# Designing an antibody Fv against a RelE/ParE family toxin

The target is a type II toxin-antitoxin system RelE/ParE family toxin from Phascolarctobacterium.

Target (residues written without a prefix): MNVLQKRTFKQAYKKLYPSEKYVVDCEIKKLLENPEIGVQKKQDLRGVYVHKFYITNTLYLLAYTYDPVTLRLILLGVHENFYKNLKIAIK

Starting Fv and first reference (heavy chain H: and light chain L:, each numbered sequentially): VH: EVQLVQSGAEVKKPGESLKISCKGSGYTLTSYLFGWVRQMPGKGLEWMGIISPSNSQIRYSPSFQGQVTISADKSISTAYLQWSSLKASDTAMYYCARQRRLNGEEIFWGQGTLVTVSS VL: DIVMTQSPDSLAVSLGERATINCKSSQSLDNFFEFLKGLAWYQQKPGQPPKLLIYWDSKRASGVPDRFSGSGSGTDFTLTISSLQAEDVAVYYCQQSYSVPYTFGQGTKVEIK

Co-folded model of the target and the binder:
């Protein structure tokens, strides 16, 4: 099982409180079960998926790619500027 | 409830082709990844490869790359393992396993297909 | 490829006694996420397909009795059967799922003494 993390994901994850990390861990477990639950993106984000979930009252987005044996975590953040930052992160 | 039913035992001669199958029931093929595992007589388990039913992506063990073909037909929830030219050393039990992507919590195994290759 | 080495190759244990099986990987299986260790244990009874016992090193699969437990980190992992039952006679395999190919250990045969 290969779960790889880009620096952009690691930086955001490490800033989370323990209770927030727990929620993110649970959502990653869901992706490990079925990576198709995210919305596949198009055009310059082709091949990238985005999974949305709440931590308390805040909507978070998790951008990732996957193949049969690898889940690659790209970016975790809130909606504001998320897609702008995602386009930068995949370059 | 969830079952993987493999095709029946095969007795073959060297040089013959073979395609064995693994049909999942109770779920669509696109919900899980199908893996293949070899067990030679009296030996341990060997991971051969995996196929993602949703996009037909395949990953092979390097030892089996070019030696077998893994495929799937998602319309009938079936995965396949295929040889173009069997060798006596291909004699083994072949298992399919339905694996959740990167999560080992729910793994279902087929009953196995015994393939015997002898002159 | 990551080599998985089990010890012992075979083990004879009296009913109700503890059985301990070790598995060593040729490289660390630690992950960025602590919950996500790429190590699983399987049981294969004679004439049957393998059955998942433990995944992520220590998590019991659904329906697996409490007497089965897994532990470990880095390169060293252990499957423990706290009180061996007659139905536990089988070959046990560890498997790493850290990197392709997902290699198995050579197996450990457990028998009643």

All structures and effects on binding here are a model's predictions, presumably reasonable but never measured.

## Mutant 1

Q: L:L36 rests against M1, V3 and L32, L:Y98 grazes M1 and N2, and H:N55 has no stable contact. What do H:N55D, L:L36F and L:Y98P do?

A: Predicted affinity holds about level, and the reference stays. L:F36 keeps the leucine's partners and adds N2, to which L:P98 makes a backbone hydrogen bond. There appears to be room for a ring at L:36.

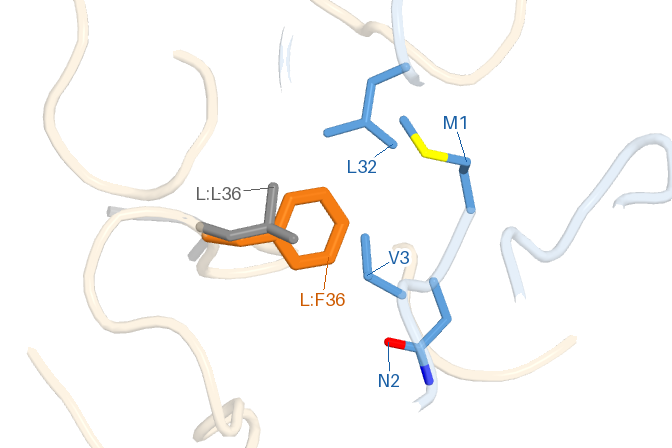
L:L36F beside M1, N2, V3 and L32, with the old side chain gray, the new one orange and target residues blue. Here and below, any dashes link polar atoms that lie close in one sampled model; a bond that most other predictions lack is treated as absent in the text.

## Mutant 2

Q: H:L33 brushes P68, and H:R100 forms a salt bridge with E33. How do H:L33P and H:R100K fare?

A: The pair is predicted to be tolerated, but is not kept. H:P33 sits against P68, while H:K100 loses E33. The salt bridge may be dispensable, or new contacts may offset its loss.

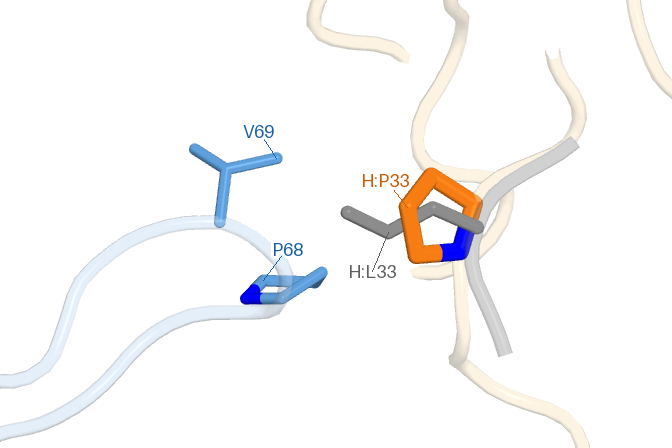
H:L33P near P68 and V69, with the old binder overlaid on the new pose.

## Mutant 3

Q: H:N103 touches E33, and L:F33 nestles among V3, Q5, F9, Y13, I28 and L73. What follows from H:N103A and L:F33G?

A: Computed binding goes down. Neither new residue holds a contact. Emptying the largely hydrophobic pocket around L:F33 is a likely cause, though the alanine may contribute.

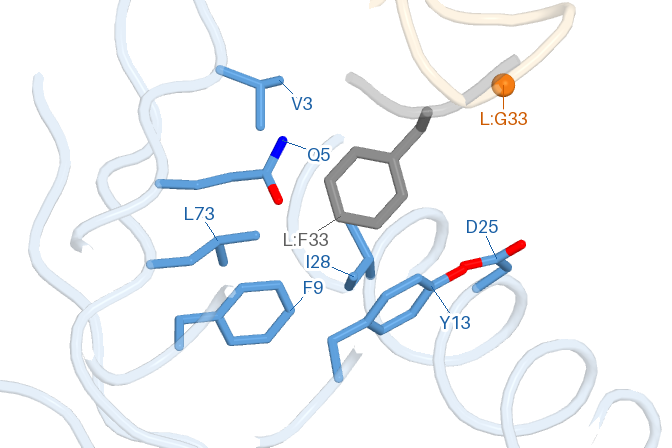
L:F33G among V3, F9, Y13, I28 and L73.

## Mutant 4

Q: H:R100 pairs with E33, L:F35 lies on D25 and K29, and L:S97 shares a backbone hydrogen bond with M1. What about H:R100Y, L:F35K and L:S97L?

A: Predicted affinity falls sharply. The binder cannot be placed reliably, so contacts offer no explanation. One possibility is that L:K35 sacrifices aromatic packing and repels K29.

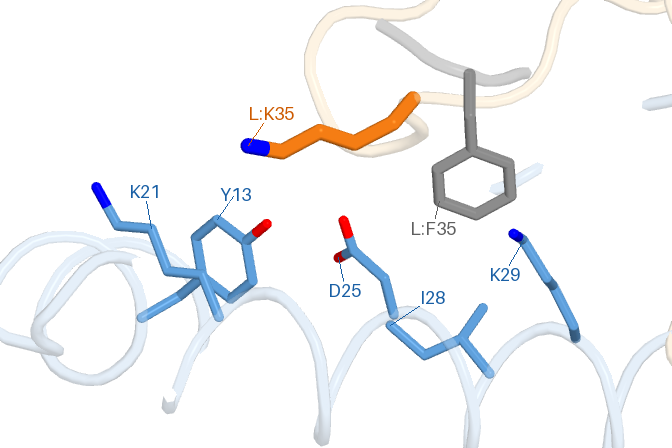
L:F35K near D25, I28 and K29, overlaid on the reference pose.

## Mutant 5

Q: H:L102 contacts M1, L32, V69 and L71, L:F33 fills its pocket, and L:L36 meets M1, V3 and L32. How do H:L102F, L:F33N and L:L36W affect binding?

A: This mutant is predicted to bind far worse, and its pose is uncertain. Two bulkier residues may crowd M1 and L32, while polar asparagine probably suits the pocket poorly.

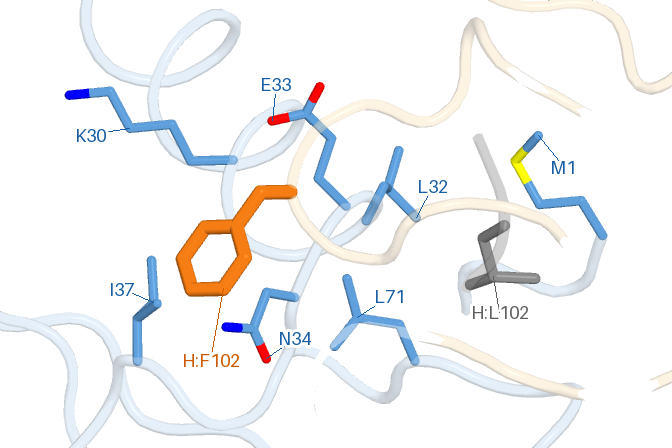
H:L102F near M1, L32 and L71, overlaid on the reference pose.

## Mutant 6

Q: H:R101 leans on P35, and L:V100 on V69. What happens with H:R101Y and L:V100A?

A: Predicted affinity rises, and this becomes the reference. H:Y101 reaches M1, L32, P35, Y66 and P68 and forms a backbone hydrogen bond with L32. L:A100 retains V69, and L:F35 gains I28. An aromatic ring plausibly suits the proline-rich patch better than charged arginine, although neither edit is tested alone.

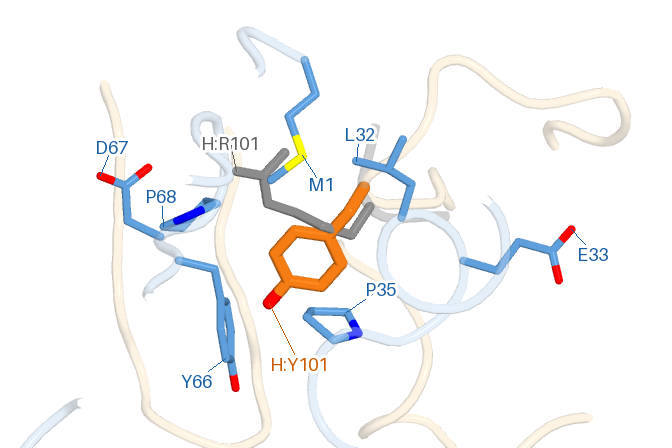
H:R101Y among M1, L32, P35, Y66 and P68.

## Mutant 7

Q: H:I50 skims P68 and V69, H:S52 skims P68, and L:L36 now rests on V3. What do H:I50S, H:S52R and L:L36G bring?

A: Computed binding goes down steeply, with no dependable pose to interpret. Arginine may be too large beside P68, and the other two edits remove hydrophobic bulk.

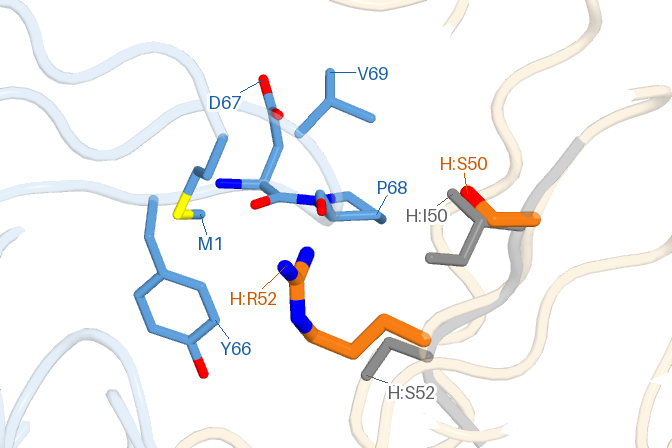
H:S52R and H:I50S near D67, P68 and V69, overlaid on the reference pose.

## Mutant 8

Q: H:N55 only just reaches Y66, while L:F35 covers D25, I28 and K29. How do H:N55V and L:F35K compare?

A: They are predicted to be very damaging. H:V55 remains peripheral, L:K35 finds no lasting contact, and H:R100 loses its salt bridge. As suspected in mutant 4, lysine seems unable to replace a ring on this helix face.

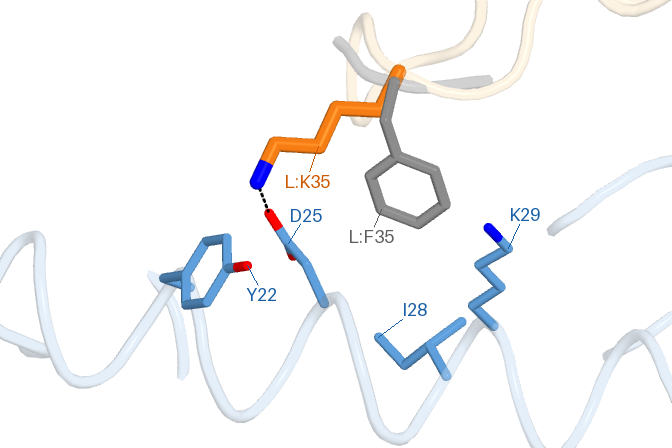
L:F35K beside Y22, D25, I28 and K29.

## Mutant 9

Q: H:S31 grazes E33 and N34, H:Q57 lies against D67 and P68, and L:S97 bonds to the M1 backbone. What results from H:S31N, H:Q57M and L:S97R?

A: The mutant is predicted to bind better and becomes the reference. H:N31 hydrogen-bonds to N34, H:M57 keeps P68, and L:R97 makes a backbone hydrogen bond to N2. H:N103 gains a backbone bond with L32. The added polar contacts may outweigh the accompanying loss of the H:R100 salt bridge.

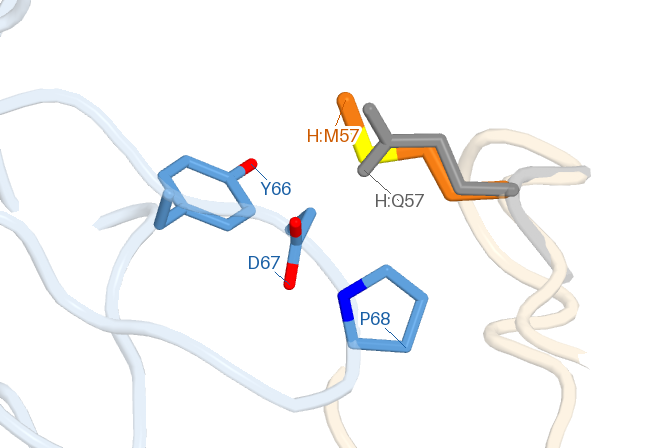
H:Q57M beside Y66, D67 and P68.

## Mutant 10

Q: H:I58 lightly touches P68, H:R100 now only brushes L32 and E33, and H:E106 has no stable contact. What of H:I58T, H:R100K and H:E106D?

A: Predicted affinity increases, and all three edits enter the reference. H:K100 settles against E33 and H:Y101 gains L71, while H:T58 and H:D106 add no contacts. The loop may be seated better, but lysine cannot take sole credit, especially as mutant 2 includes it without a gain.

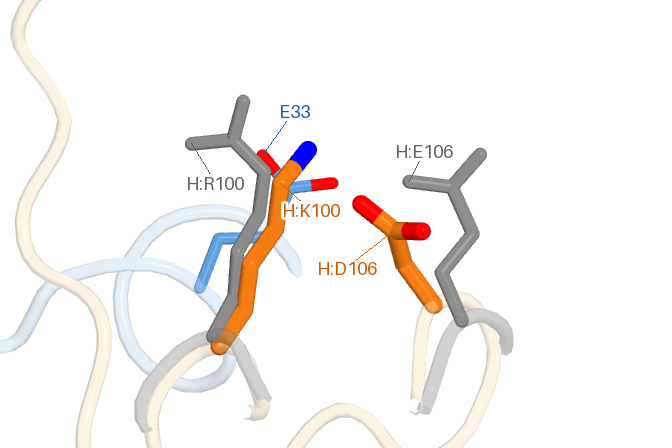
H:R100K and H:E106D shown with E33.

## Mutant 11

Q: H:Y101 contacts L32, P35, Y66, P68 and L71 and hydrogen-bonds to the backbone of D67, T70 and L71. L:F32 lies on Q5, K10 and Y13. What do H:Y101K and L:F32Q do?

A: Predicted affinity decreases greatly. H:K101 merely grazes L32 and E33, and L:Q32 hydrogen-bonds to Q5. One polar bond probably cannot repay the loss of two rings and the tyrosine's hydrogen bonds.

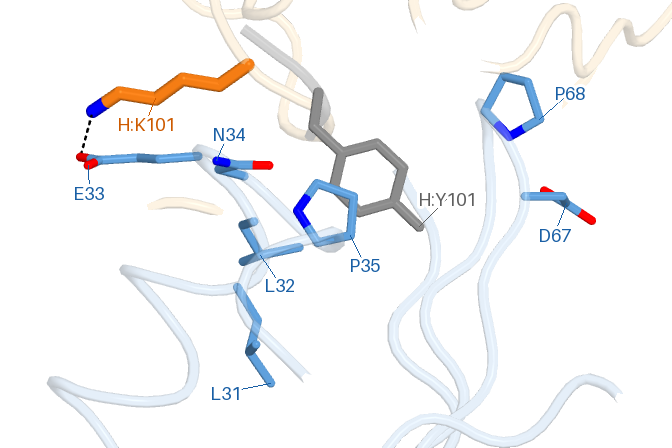
H:Y101K near L32, E33, P35 and P68.

## Mutant 12

Q: H:S52 brushes E36, H:Y101 sits between P35 and P68, and L:F35 spans D25, I28 and K29. How do H:S52G, H:Y101V and L:F35L fare?

A: Computed binding goes far down. H:V101 reaches only L32 and E33, L:L35 keeps only K29, and H:S54 loses its hydrogen bond to E36. Being hydrophobic seems insufficient without the reach of the rings.

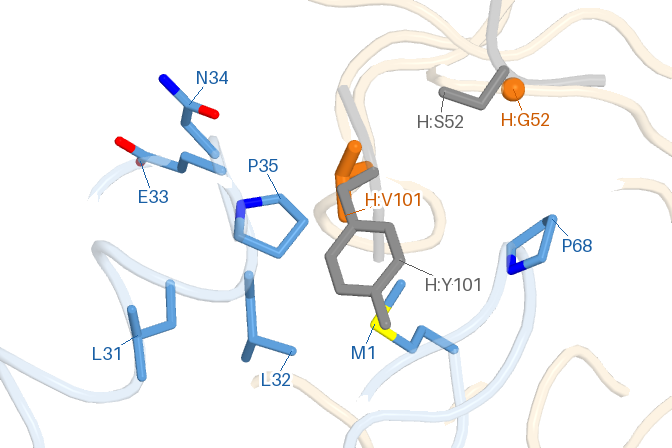
H:Y101V and H:S52G near L32, E33, P35 and P68.

## Mutant 13

Q: L:F32 touches Q5, K10 and Y13, L:F33 occupies its pocket, and L:L36 meets V3. What follows from L:F32L, L:F33V and L:L36V?

A: The trio is predicted to bind much worse. L:V33 retains only V3, and the other two hardly reach the target. Shrinking all three likely leaves this surface poorly covered.

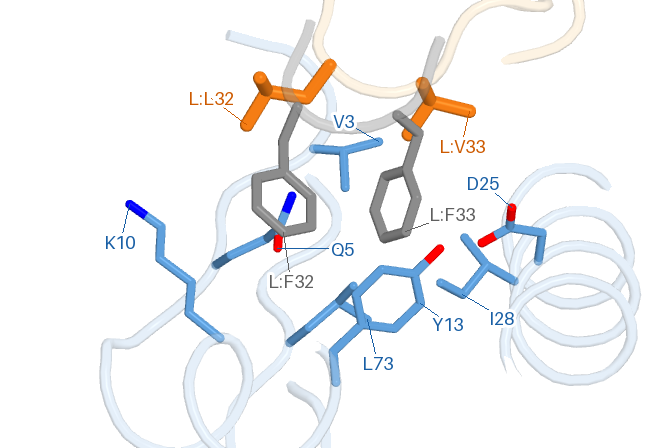
L:F33V and L:F32L near V3, Q5, K10 and Y13.

## Mutant 14

Q: H:I50 skims P68 and V69, while L:F33 contacts V3, Q5, F9, Y13, I28 and L73. What is the effect of H:I50L and L:F33Y?

A: Predicted affinity falls a long way. H:L50 sits more firmly on P68 and V69, but L:Y33 touches only D25 and I28, and L:F32 loses K10 and Y13. The pocket may reject a buried hydroxyl, though an effect of H:I50L cannot be excluded.

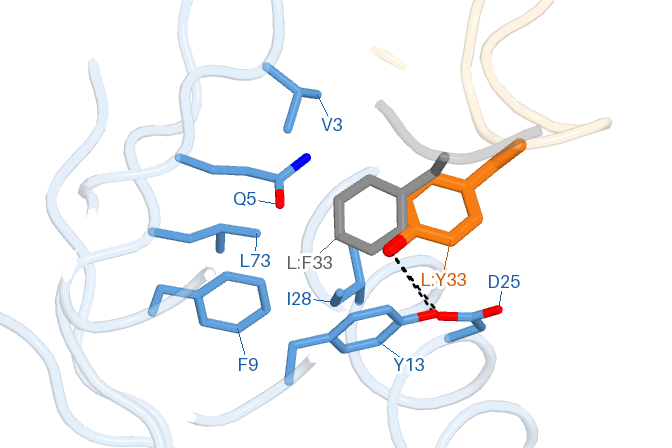
L:F33Y with F9, Y13, D25, I28 and L73.

## Mutant 15

Q: H:Y101 lies by P35 and P68, L:F33 in its pocket, and L:F35 on D25, I28 and K29. What happens with H:Y101L, L:F33M and L:F35W?

A: The combination is predicted to be severely damaging. H:L101 keeps only P35, and L:M33 only Y13 and I28. L:W35 adds L32 and a hydrogen bond to D25, so tryptophan may be acceptable there, masked by the other losses.

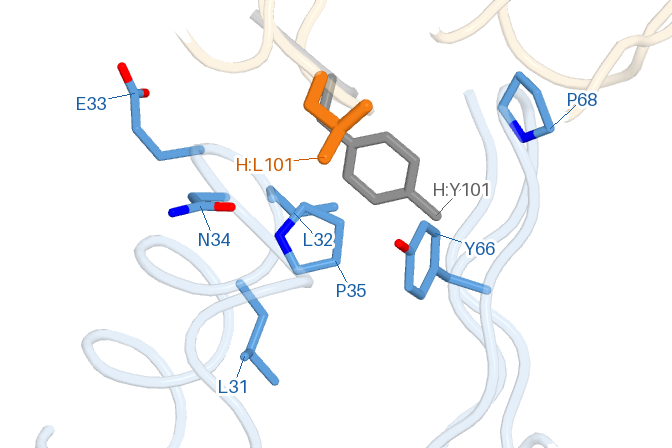
H:Y101L near L32, P35, Y66 and P68.

## Mutant 16

Q: H:L33 rests on P68, H:R59 touches V69 and forms a salt bridge with D67, and L:F35 covers D25, I28 and K29. How do H:L33Q, H:R59K and L:F35L affect binding?

A: Predicted affinity decreases sharply. H:Q33 bonds to the P68 backbone, but H:K59 lacks the salt bridge, L:L35 again holds only K29, and H:Y101 loses its bonds to D67 and T70. Weakening two separate patches probably explains the drop.

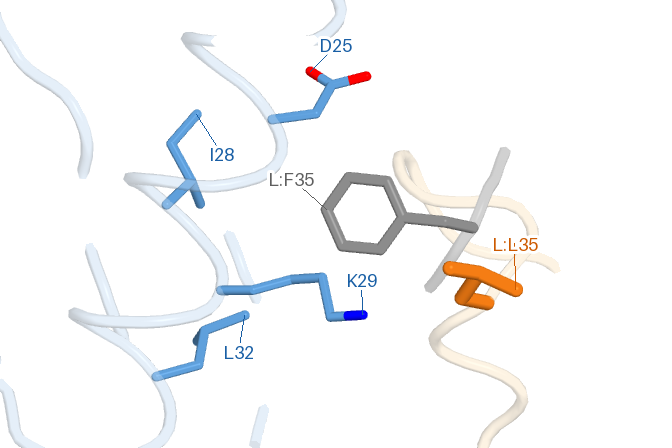
L:F35L beside D25, I28, K29 and L32.

## What this target wants

The best design is mutant 10, predicted to bind far better than the start. It carries H:S31N, H:Q57M, H:I58T, H:R100K, H:R101Y, H:E106D, L:S97R and L:V100A.

Final sequence: VH: EVQLVQSGAEVKKPGESLKISCKGSGYTLTNYLFGWVRQMPGKGLEWMGIISPSNSMTRYSPSFQGQVTISADKSISTAYLQWSSLKASDTAMYYCARQKYLNGEDIFWGQGTLVTVSS VL: DIVMTQSPDSLAVSLGERATINCKSSQSLDNFFEFLKGLAWYQQKPGQPPKLLIYWDSKRASGVPDRFSGSGSGTDFTLTISSLQAEDVAVYYCQQRYSAPYTFGQGTKVEIK

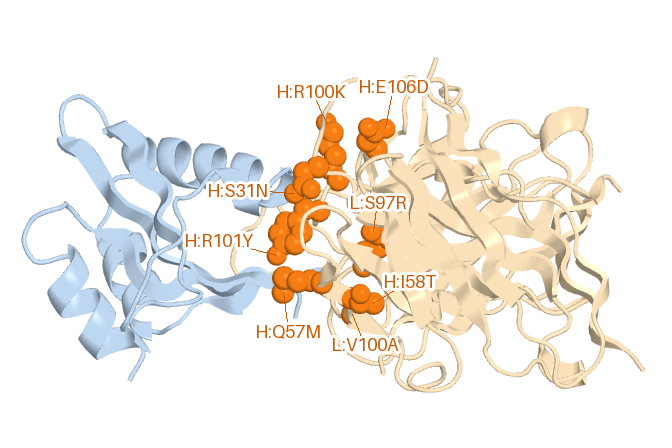
The final complex, with the target pale blue, the binder pale orange and side chains that differ from the start as orange spheres.

The predictions favor aromatic anchors: phenylalanine at L:33 in the pocket lined by V3, F9, Y13, I28 and L73, at L:32 over K10 and Y13, and at L:35 along D25, I28 and K29. At H:101 they favor tyrosine, which both fits between P35 and P68 and hydrogen-bonds to the target backbone.

Around these, the favored design keeps leucines at H:102 and L:36, an arginine at H:59 facing D67, and hydrogen bonds to N2, L32 and E36. A salt bridge to E33 appears optional.

Because the edits come in groups, each position's role is inferred. Still, the predictions argue against trading the rings for small, aliphatic, polar or charged side chains, and against even tyrosine at L:33.